# Side-chain substitutions in a helical minibinder against HPr

This site on the phosphocarrier protein HPr from Bacillota poses a problem of mixed chemistry. Exposed methionine, isoleucine and valine side chains lie beside an arginine, serines and open backbone groups, so a binder has to cover a greasy surface without leaving its polar neighbours unsatisfied.

The target sequence: MVETKGVIKIPIGLHARPAVIFIQKASEFTSNIKLIKDEFEVDGKSIMGVMSLALGHGEEVTIRAEGEDEQEAVETLIKLLEELA

The starting 63-residue minibinder: NNSGKASKAEIDAMIERLLDSAQRKFDAIMRKKRELGLDTSRAERELDAEVQRGYAELKRAMQ

Backbone model:
């Protein structure tokens, strides 16, 4: 299991197009992926989950991955949050 | 145009339509859930499936 914190650098936040891109990439990994904000935890492979967090620009989120590709998943998804700007 | 082959502009338009549809359905689901207290579990699962199917189709069209 790997957990890493990232900051949303996407100017419009993680919604609509960025959110769909995120879950598409997350779905390429076999690991279980969760996004955690404060006390809320959602499935990182679900558009309903990701959009429900309503993550805005500058907000911090934790990505948790558990599986064979957990390390690569966390690294890739953190980069997406920083590079989709 | 060639049957079964999409231009870059057509692929971009397909992506935008999928995103617009997903956003509108998400908003409608959340209004019903928040305002009416309705069980929207089925609609939520259908939206997740629709988005996953849409991206799978786009990947195939791009090959």
């Amino acid at each position: 299991m790997v957990e890493t914190k990232g900051v949303i650098k996407i100017p419009i936040g993680l919604h609509a197009r960025p959110a769909v891109i995120f879950i598409q990439k997350a779905s390429e990994f076999t690991s279980n992926i969760k996004l955690i904000k404060d006390e809320f935890e959602v499935d990182g492979k679900s558009i309903m989950g990701v959009m429900s967090l309503a993550l805005g620009h500058g907000e911090e989120v934790t990505i948790r991955a558990e599986g064979e590709d957990e390390q690569e998943a966390v690294e890739t998804l953190i980069k997406l949050l920083e590079e989709l700007a | 145009n060639n049957s079964g082959k999409a231009s870059k502009a057509e692929i971009d338009a397909m992506i935008e339509r999928l995103l617009d549809s997903a956003q509108r359905k998400f908003d409608a689901i959340m209004r019903k859930k928040r305002e009416l207290g309705l069980d929207t579990s089925r609609a939520e699962r259908e939206l997740d499936a629709e988005v996953q199917r849409g991206y799978a189709e786009l990947k195939r069209a791009m090959q």

The structures here are computed, and every verdict on binding is a prediction from scoring a modeled interface, not a measurement.

Two binder helices face HPr. On helix 1, E16 forms a salt bridge with target R17, L19 lies against target A16, R17 and V20, and F26 and I29 meet target M48. On helix 2, E44, L47, D48 and V51 gather around target S46, I47 and M48, while Q52 and Y55 reach the target helix bearing V20, Q24 and S27. This design is the current lead at the outset, and each trial is made from and compared with the lead of the moment.

## Trial 1: F26I/Q52T

Binder F26 rests on target M48, M51 and S52, and binder Q52 hydrogen-bonds to target S27. Replacing both with smaller, β-branched residues is predicted to be tolerated, with about the same score, and the current lead stays. The variant cannot be placed reliably, so there is no telling whether these contacts survive.

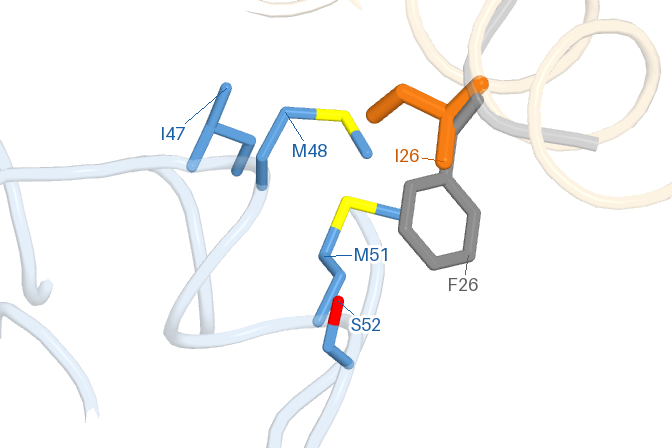
F26I laid onto the earlier design's pose, with the old side chain gray, the new one orange and target I47, M48, M51 and S52 blue. These views use one predicted model apiece and draw its polar contacts as dashes; a bond that most other predictions lack is treated as absent in the text.

## Trial 2: D48I/Q52H

Binder D48 hydrogen-bonds to target S46 and the backbone of target I47 and M48, while binder Q52 bonds to target S27. The double substitution is inferior by the score, and its pose is uncertain. Isoleucine cannot accept hydrogen bonds, a plausible cost, though the histidine may contribute too.

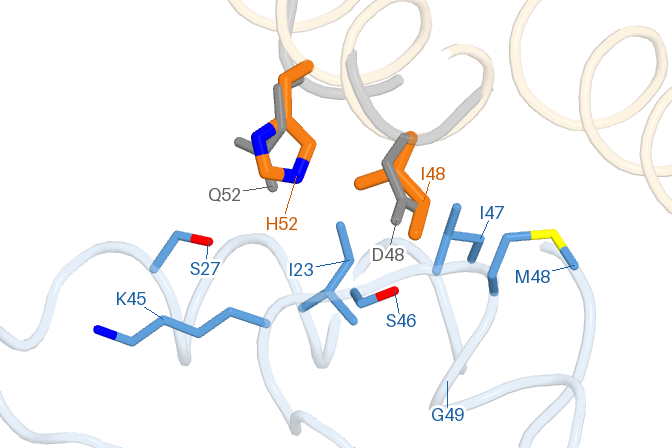
D48I/Q52H laid onto the earlier pose, near target S27, K45, S46, I47 and M48.

## Trial 3: E16Y

Tyrosine replaces the helix 1 glutamate that pairs with target R17. This is predicted to weaken binding. No dependable pose emerges, but the simplest inference is that a neutral ring cannot make up for the lost charge pair.

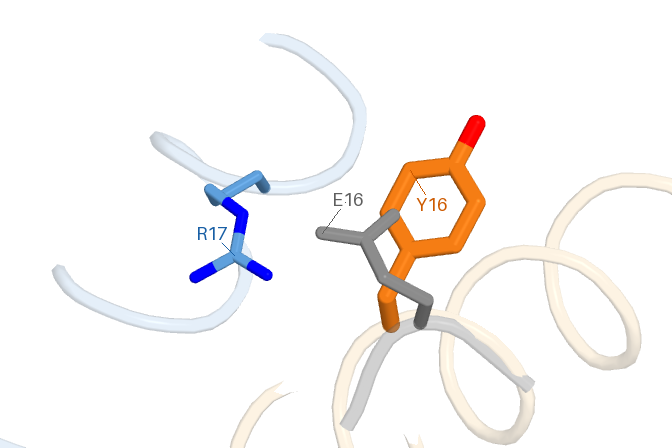
E16Y laid onto the earlier pose, beside target R17.

## Trial 4: L19E/E44I

Binder L19, against target A16, R17 and V20, gains a charge, and binder E44, against target M48, loses one. Predicted affinity is lower, and the binding geometry is unresolved. A carboxylate may be costly to bury at position 19 even with an arginine nearby, but the two substitutions cannot be separated.

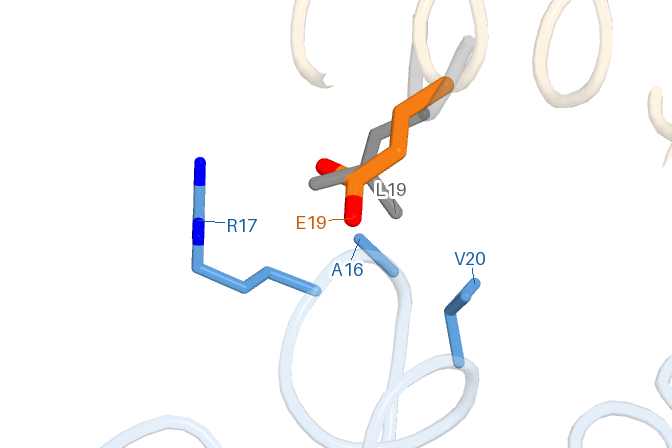
L19E laid onto the earlier pose, with target A16, R17 and V20.

## Trial 5: D48W/K59R

On helix 2, D48 bonds to the target's S46 to M48 segment, whereas K59 only grazes target Q24. Changing them together is predicted to be damaging. The model offers no trustworthy placement; I suspect the bulky tryptophan more than the conservative change at the rim.

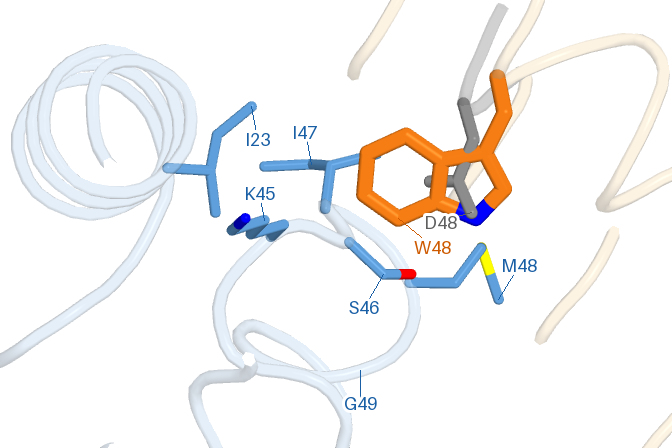
D48W laid onto the earlier pose, among target K45, S46, I47, M48 and G49.

## Trial 6: E16D/Y55L

The binder's partner for target R17 shortens by one methylene, and binder Y55, which lies on target V20 and Q24, becomes leucine. The pair is predicted to strengthen binding, and the variant becomes the current lead.

Binder D16 keeps the salt bridge, L55 contacts target I23 and Q24, and binder I15 now reaches target R17. The smaller side chains may let the helices settle more snugly, although neither substitution can take the credit alone.

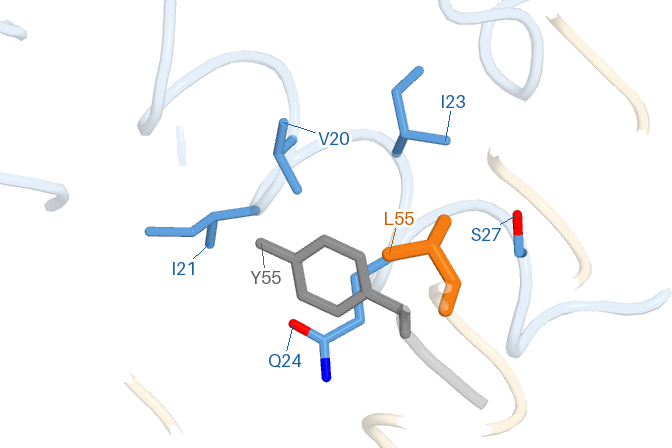
Y55L with target V20, I21, I23, Q24 and S27.

## Trial 7: F26W

The binder's phenyl ring over target M48, M51 and S52 grows into an indole. By the score, the result is inferior. W26 keeps target M48 and S52 but loses M51, while binder A22 picks up target M48 and binder L55 picks up target V20. The larger ring probably fits the methionine patch less well, and the added contacts do not appear to compensate.

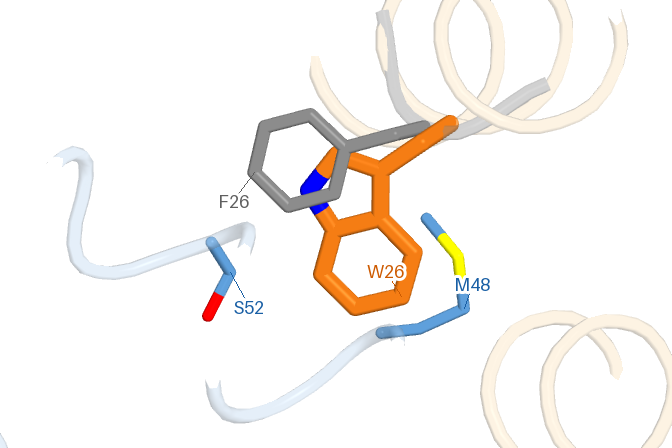
F26W beside target M48 and S52, with the old binder laid onto the new pose.

## Trial 8: I15V/L58I

Binder I15 leans on target R17, and binder L58 just brushes target Q24. These two conservative substitutions are predicted to be advantageous together, and both are carried forward. V15 and I58 touch the same residues as their predecessors, so the contacts do not explain the gain.

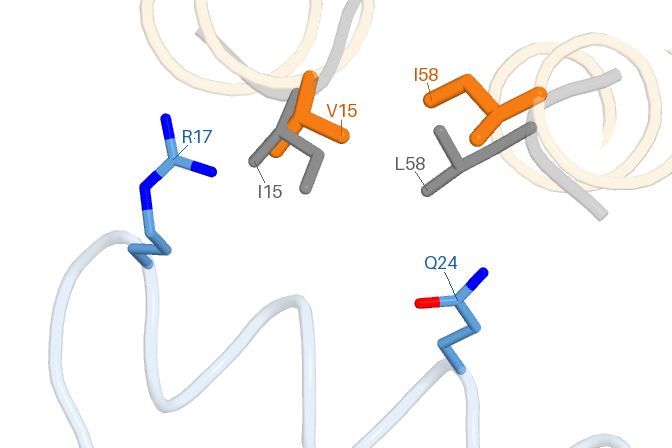
I15V/L58I with target R17 and Q24.

## Trial 9: I29W/V51W

Tryptophans replace binder I29, which touches target M48, and binder V51, which touches target I47. Predicted affinity is far lower, and the binder has no well-defined position. Presumably at least one of these sites lacks room for an indole.

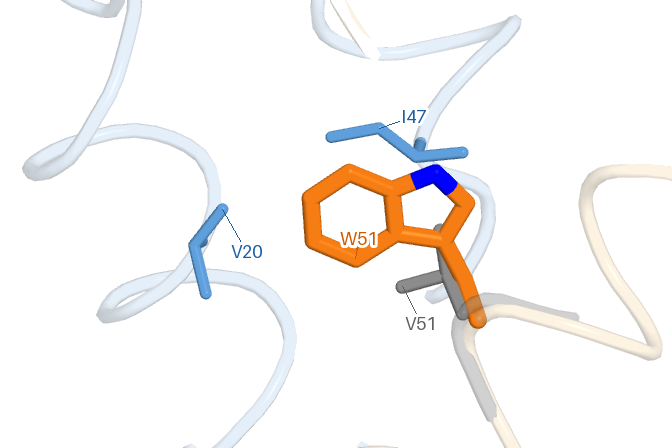
V51W laid onto the earlier pose, with target V20 and I47.

## Trial 10: D48W

Tryptophan again replaces the binder aspartate that bonds to target S46 and the adjoining backbone, this time alone. It is predicted to weaken binding greatly. The pose is unreliable, but the penalty now belongs to one substitution, and likely reflects lost hydrogen bonds, added bulk or both.

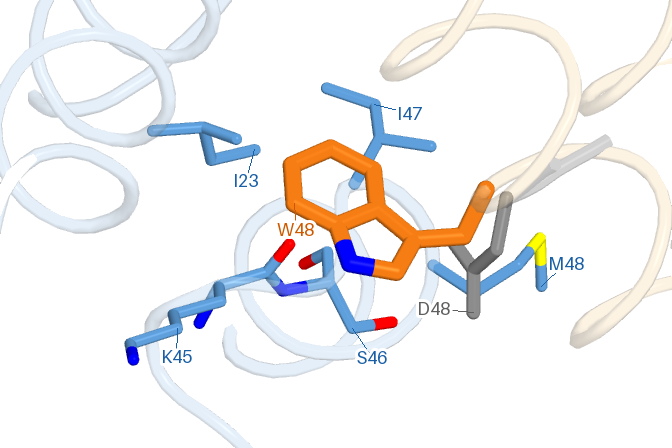
D48W laid onto the earlier pose, near target I23, K45, S46, I47 and M48.

## Trial 11: F26L

Leucine takes the place of the binder ring covering target M48, M51 and S52. The variant is far inferior by the score and cannot be placed with confidence. A flat ring may suit the polarizable methionine side chains especially well. Still, isoleucine is tolerated alongside Q52T in the starting design, so the preference may depend on shape and context as much as on aromaticity.

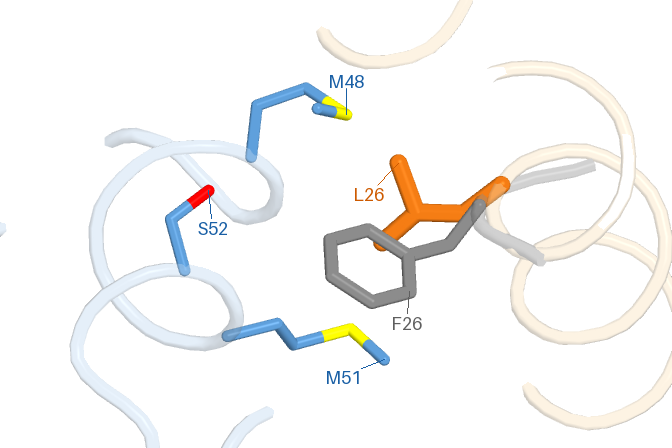
F26L laid onto the earlier pose, against target M48, M51 and S52.

## Trial 12: L19Y/E44W

In the current lead, binder L19 touches target A16 and R17, and binder E44 touches target M48. Making both aromatic is predicted to be severely damaging. Crowding is a reasonable guess, but with two changes and no secure pose I cannot say where.

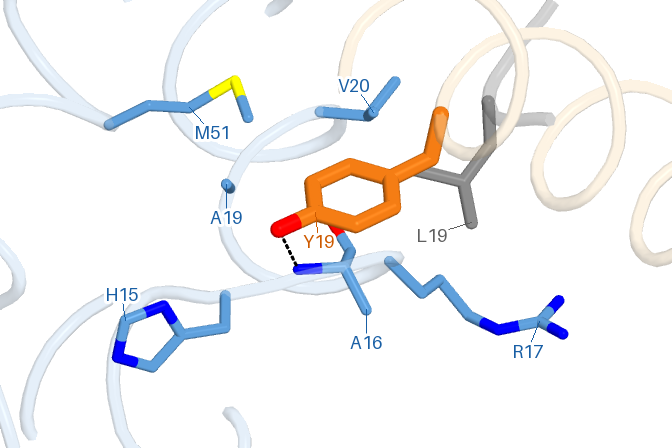
L19Y near target H15, A16, R17, V20 and M51.

## Trial 13: Q52K

Binder Q52, which by now hydrogen-bonds to both target S27 and the backbone of target K45, becomes lysine. Predicted affinity is lower. K52 makes neither bond and only skims target K45. An amide can both donate and accept hydrogen bonds, which may suit this spot better than a positive charge near another lysine.

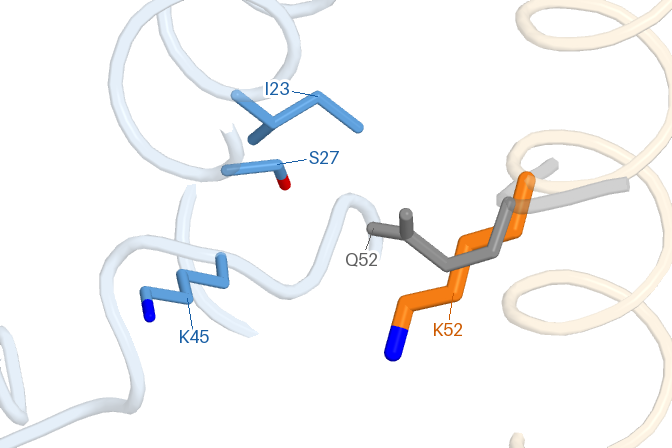
Q52K with target I23, S27 and K45.

## Trial 14: L19D

Aspartate replaces the binder leucine that lies against target A16 and R17. This single change is predicted to weaken binding sharply, and it leaves the pose in doubt. The position is probably too enclosed for a carboxylate, and target R17 already has a partner in binder D16.

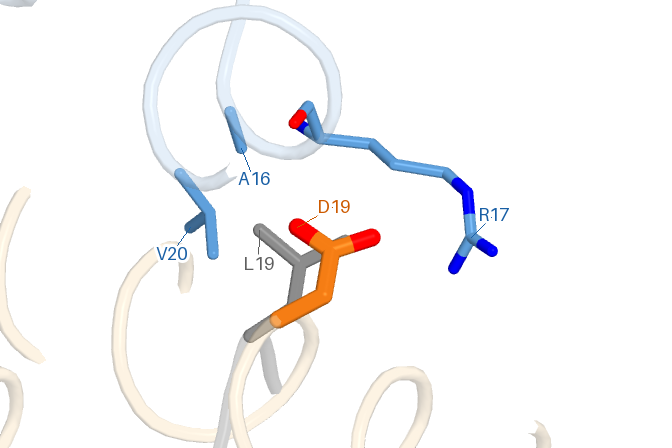
L19D with target A16, R17 and V20.

## Trial 15: D16E/L47Y

Binder D16, paired with target R17, returns to glutamate, and binder L47, against target I47 and M48, becomes tyrosine. By the score this combination is far inferior, and it yields no clear placement. Glutamate forms the salt bridge in the starting design, so the bulkier tyrosine is the likelier cause, though the trial does not isolate it.

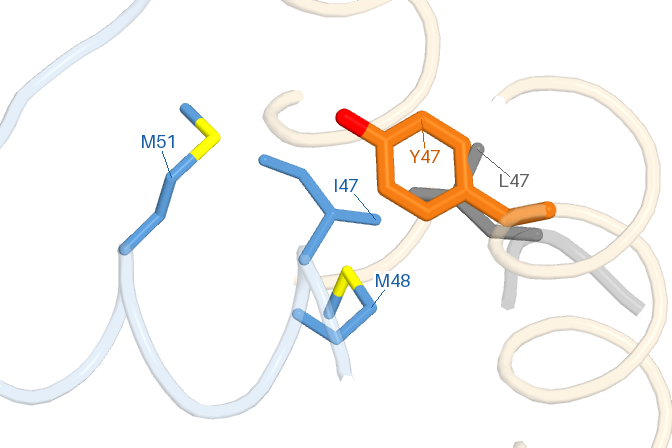
L47Y beside target I47, M48 and M51.

## Trial 16: D48E

The binder carboxylate that holds target S46 and the backbone of target I47 and M48 moves out by one methylene. The change is predicted to be damaging. E48 preserves those hydrogen bonds, but binder L47 loses target M48 and binder Q52 loses its bond to target S27. The longer side chain may keep its grip by nudging helix 2.

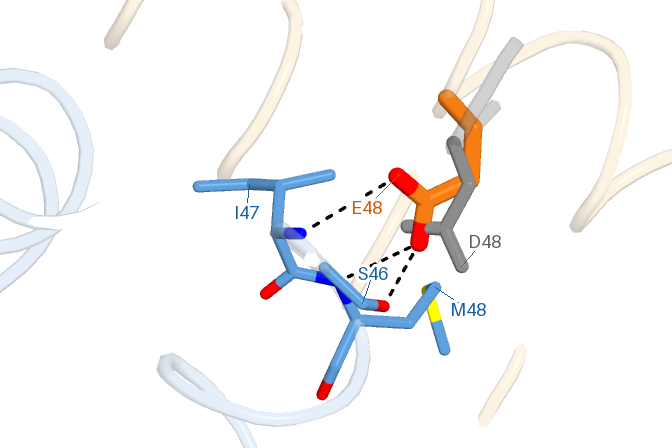
D48E with target S46, I47 and M48.

## Trial 17: L19A

Binder L19, against target A16 and R17, is cut back to a methyl group. Predicted affinity is far higher, and this variant becomes the current lead.

Binder A19 still touches both target residues, and binder Q23 now rests on target A16. Leucine may have been propping helix 1 away from HPr, whereas the small, helix-favoring alanine lets it approach. That reading also fits the poor predictions for variants with a charged or aromatic residue here.

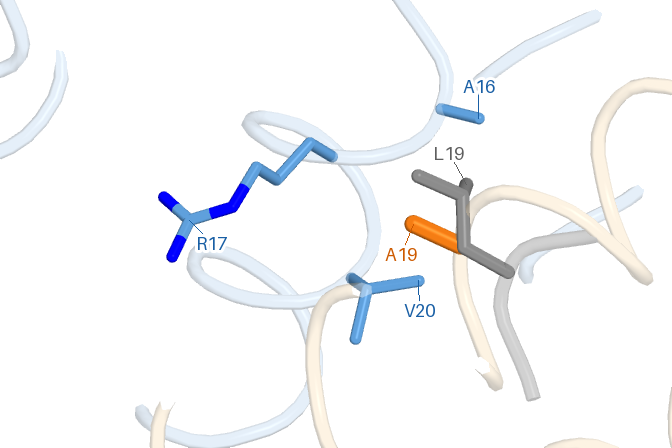
L19A with target A16, R17 and V20.

## Trial 18: F26M/D48I

Methionine replaces the binder ring on target M48, M51 and S52, and isoleucine replaces the binder aspartate bonded to the target's S46 to M48 segment. The pair is predicted to be highly damaging.

M26 retains all the ring's partners, but I48 touches only target M48 and makes none of the hydrogen bonds. Binder I29 also loses target M48, and binder L47 loses target I47 and M48. Removing the polar anchor probably loosens the surrounding packing, although the methionine may share the blame.

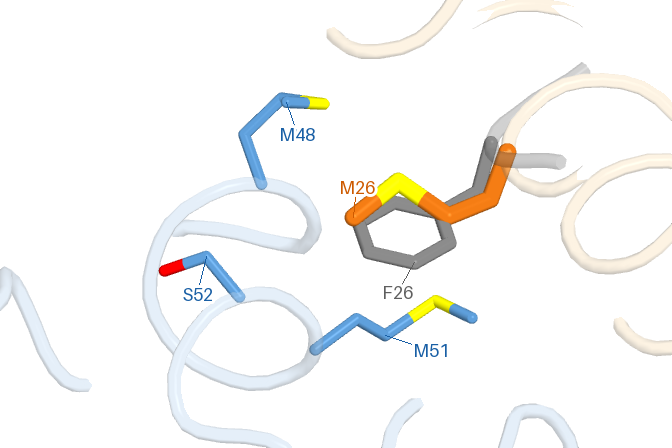
F26M against target M48, M51 and S52.

## Trial 19: D48E

Glutamate again replaces the aspartate bonded to target S46 and its neighbouring backbone, now in a binder carrying A19. It is predicted to be tolerated, scoring about the same, and the current lead keeps D48.

E48 maintains the hydrogen bonds and adds packing against target I47, while binder L47 loses target M48 and binder Q52 loses the backbone of target K45. Gains and losses may roughly cancel. Comparison with trial 16 shows that a substitution's predicted effect can depend on a residue in the other helix.

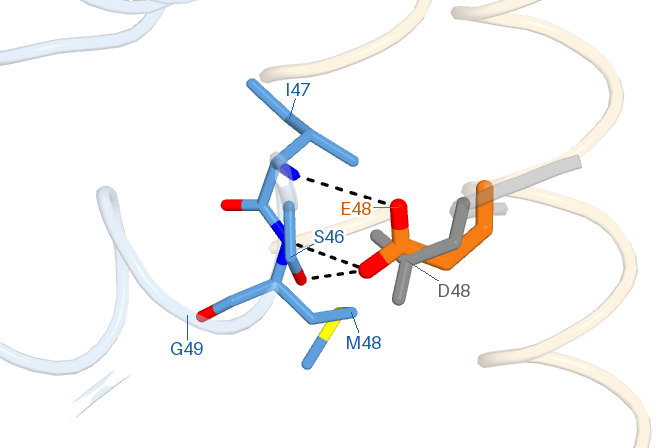
D48E with target S46, I47, M48 and G49.

## The final design: I15V/E16D/L19A/Y55L/L58I

The best design overall comes from trial 17. It is far superior to the start by the score, and its interface is modeled with confidence.

Its sequence: NNSGKASKAEIDAMVDRLADSAQRKFDAIMRKKRELGLDTSRAERELDAEVQRGLAEIKRAMQ

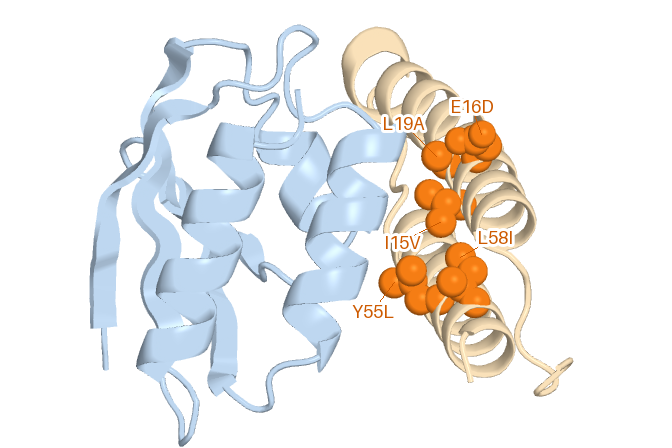
The whole final complex, with HPr pale blue, the binder pale orange and the side chains that differ from the start as orange spheres.

## What HPr wants from a binder

The predictions favor a carboxylate at binder position 48, bonded to target S46 and the backbone of target I47 and M48. These backbone groups sit at the start of a helix, where free amides and the helix dipole generally welcome a negative charge. Aspartate is the safer choice, since glutamate matches it in only one background, and every variant with isoleucine or tryptophan there scores lower.

Around that anchor, they favor moderately sized hydrophobic side chains. Binder F26 covers target M48, M51 and S52, and is preferred to tryptophan or leucine. Binder I29, L47 and V51 enclose target I47 and M48. Large aromatics at those positions or at binder E44 look risky, although they appear only in paired substitutions.

Facing target A16 and R17, the preference is for alanine at binder position 19, with bulk and negative charge best avoided. In the final model, nearby binder Q23 hydrogen-bonds to the backbone of target A16. The acid that pairs with target R17 belongs at binder position 16, with V15 packed alongside.

Farther along helix 2, the predictions favor glutamine over lysine at position 52, near target K45. They also support leucine at position 55, against target I23 and Q24, though its benefit is seen only together with E16D.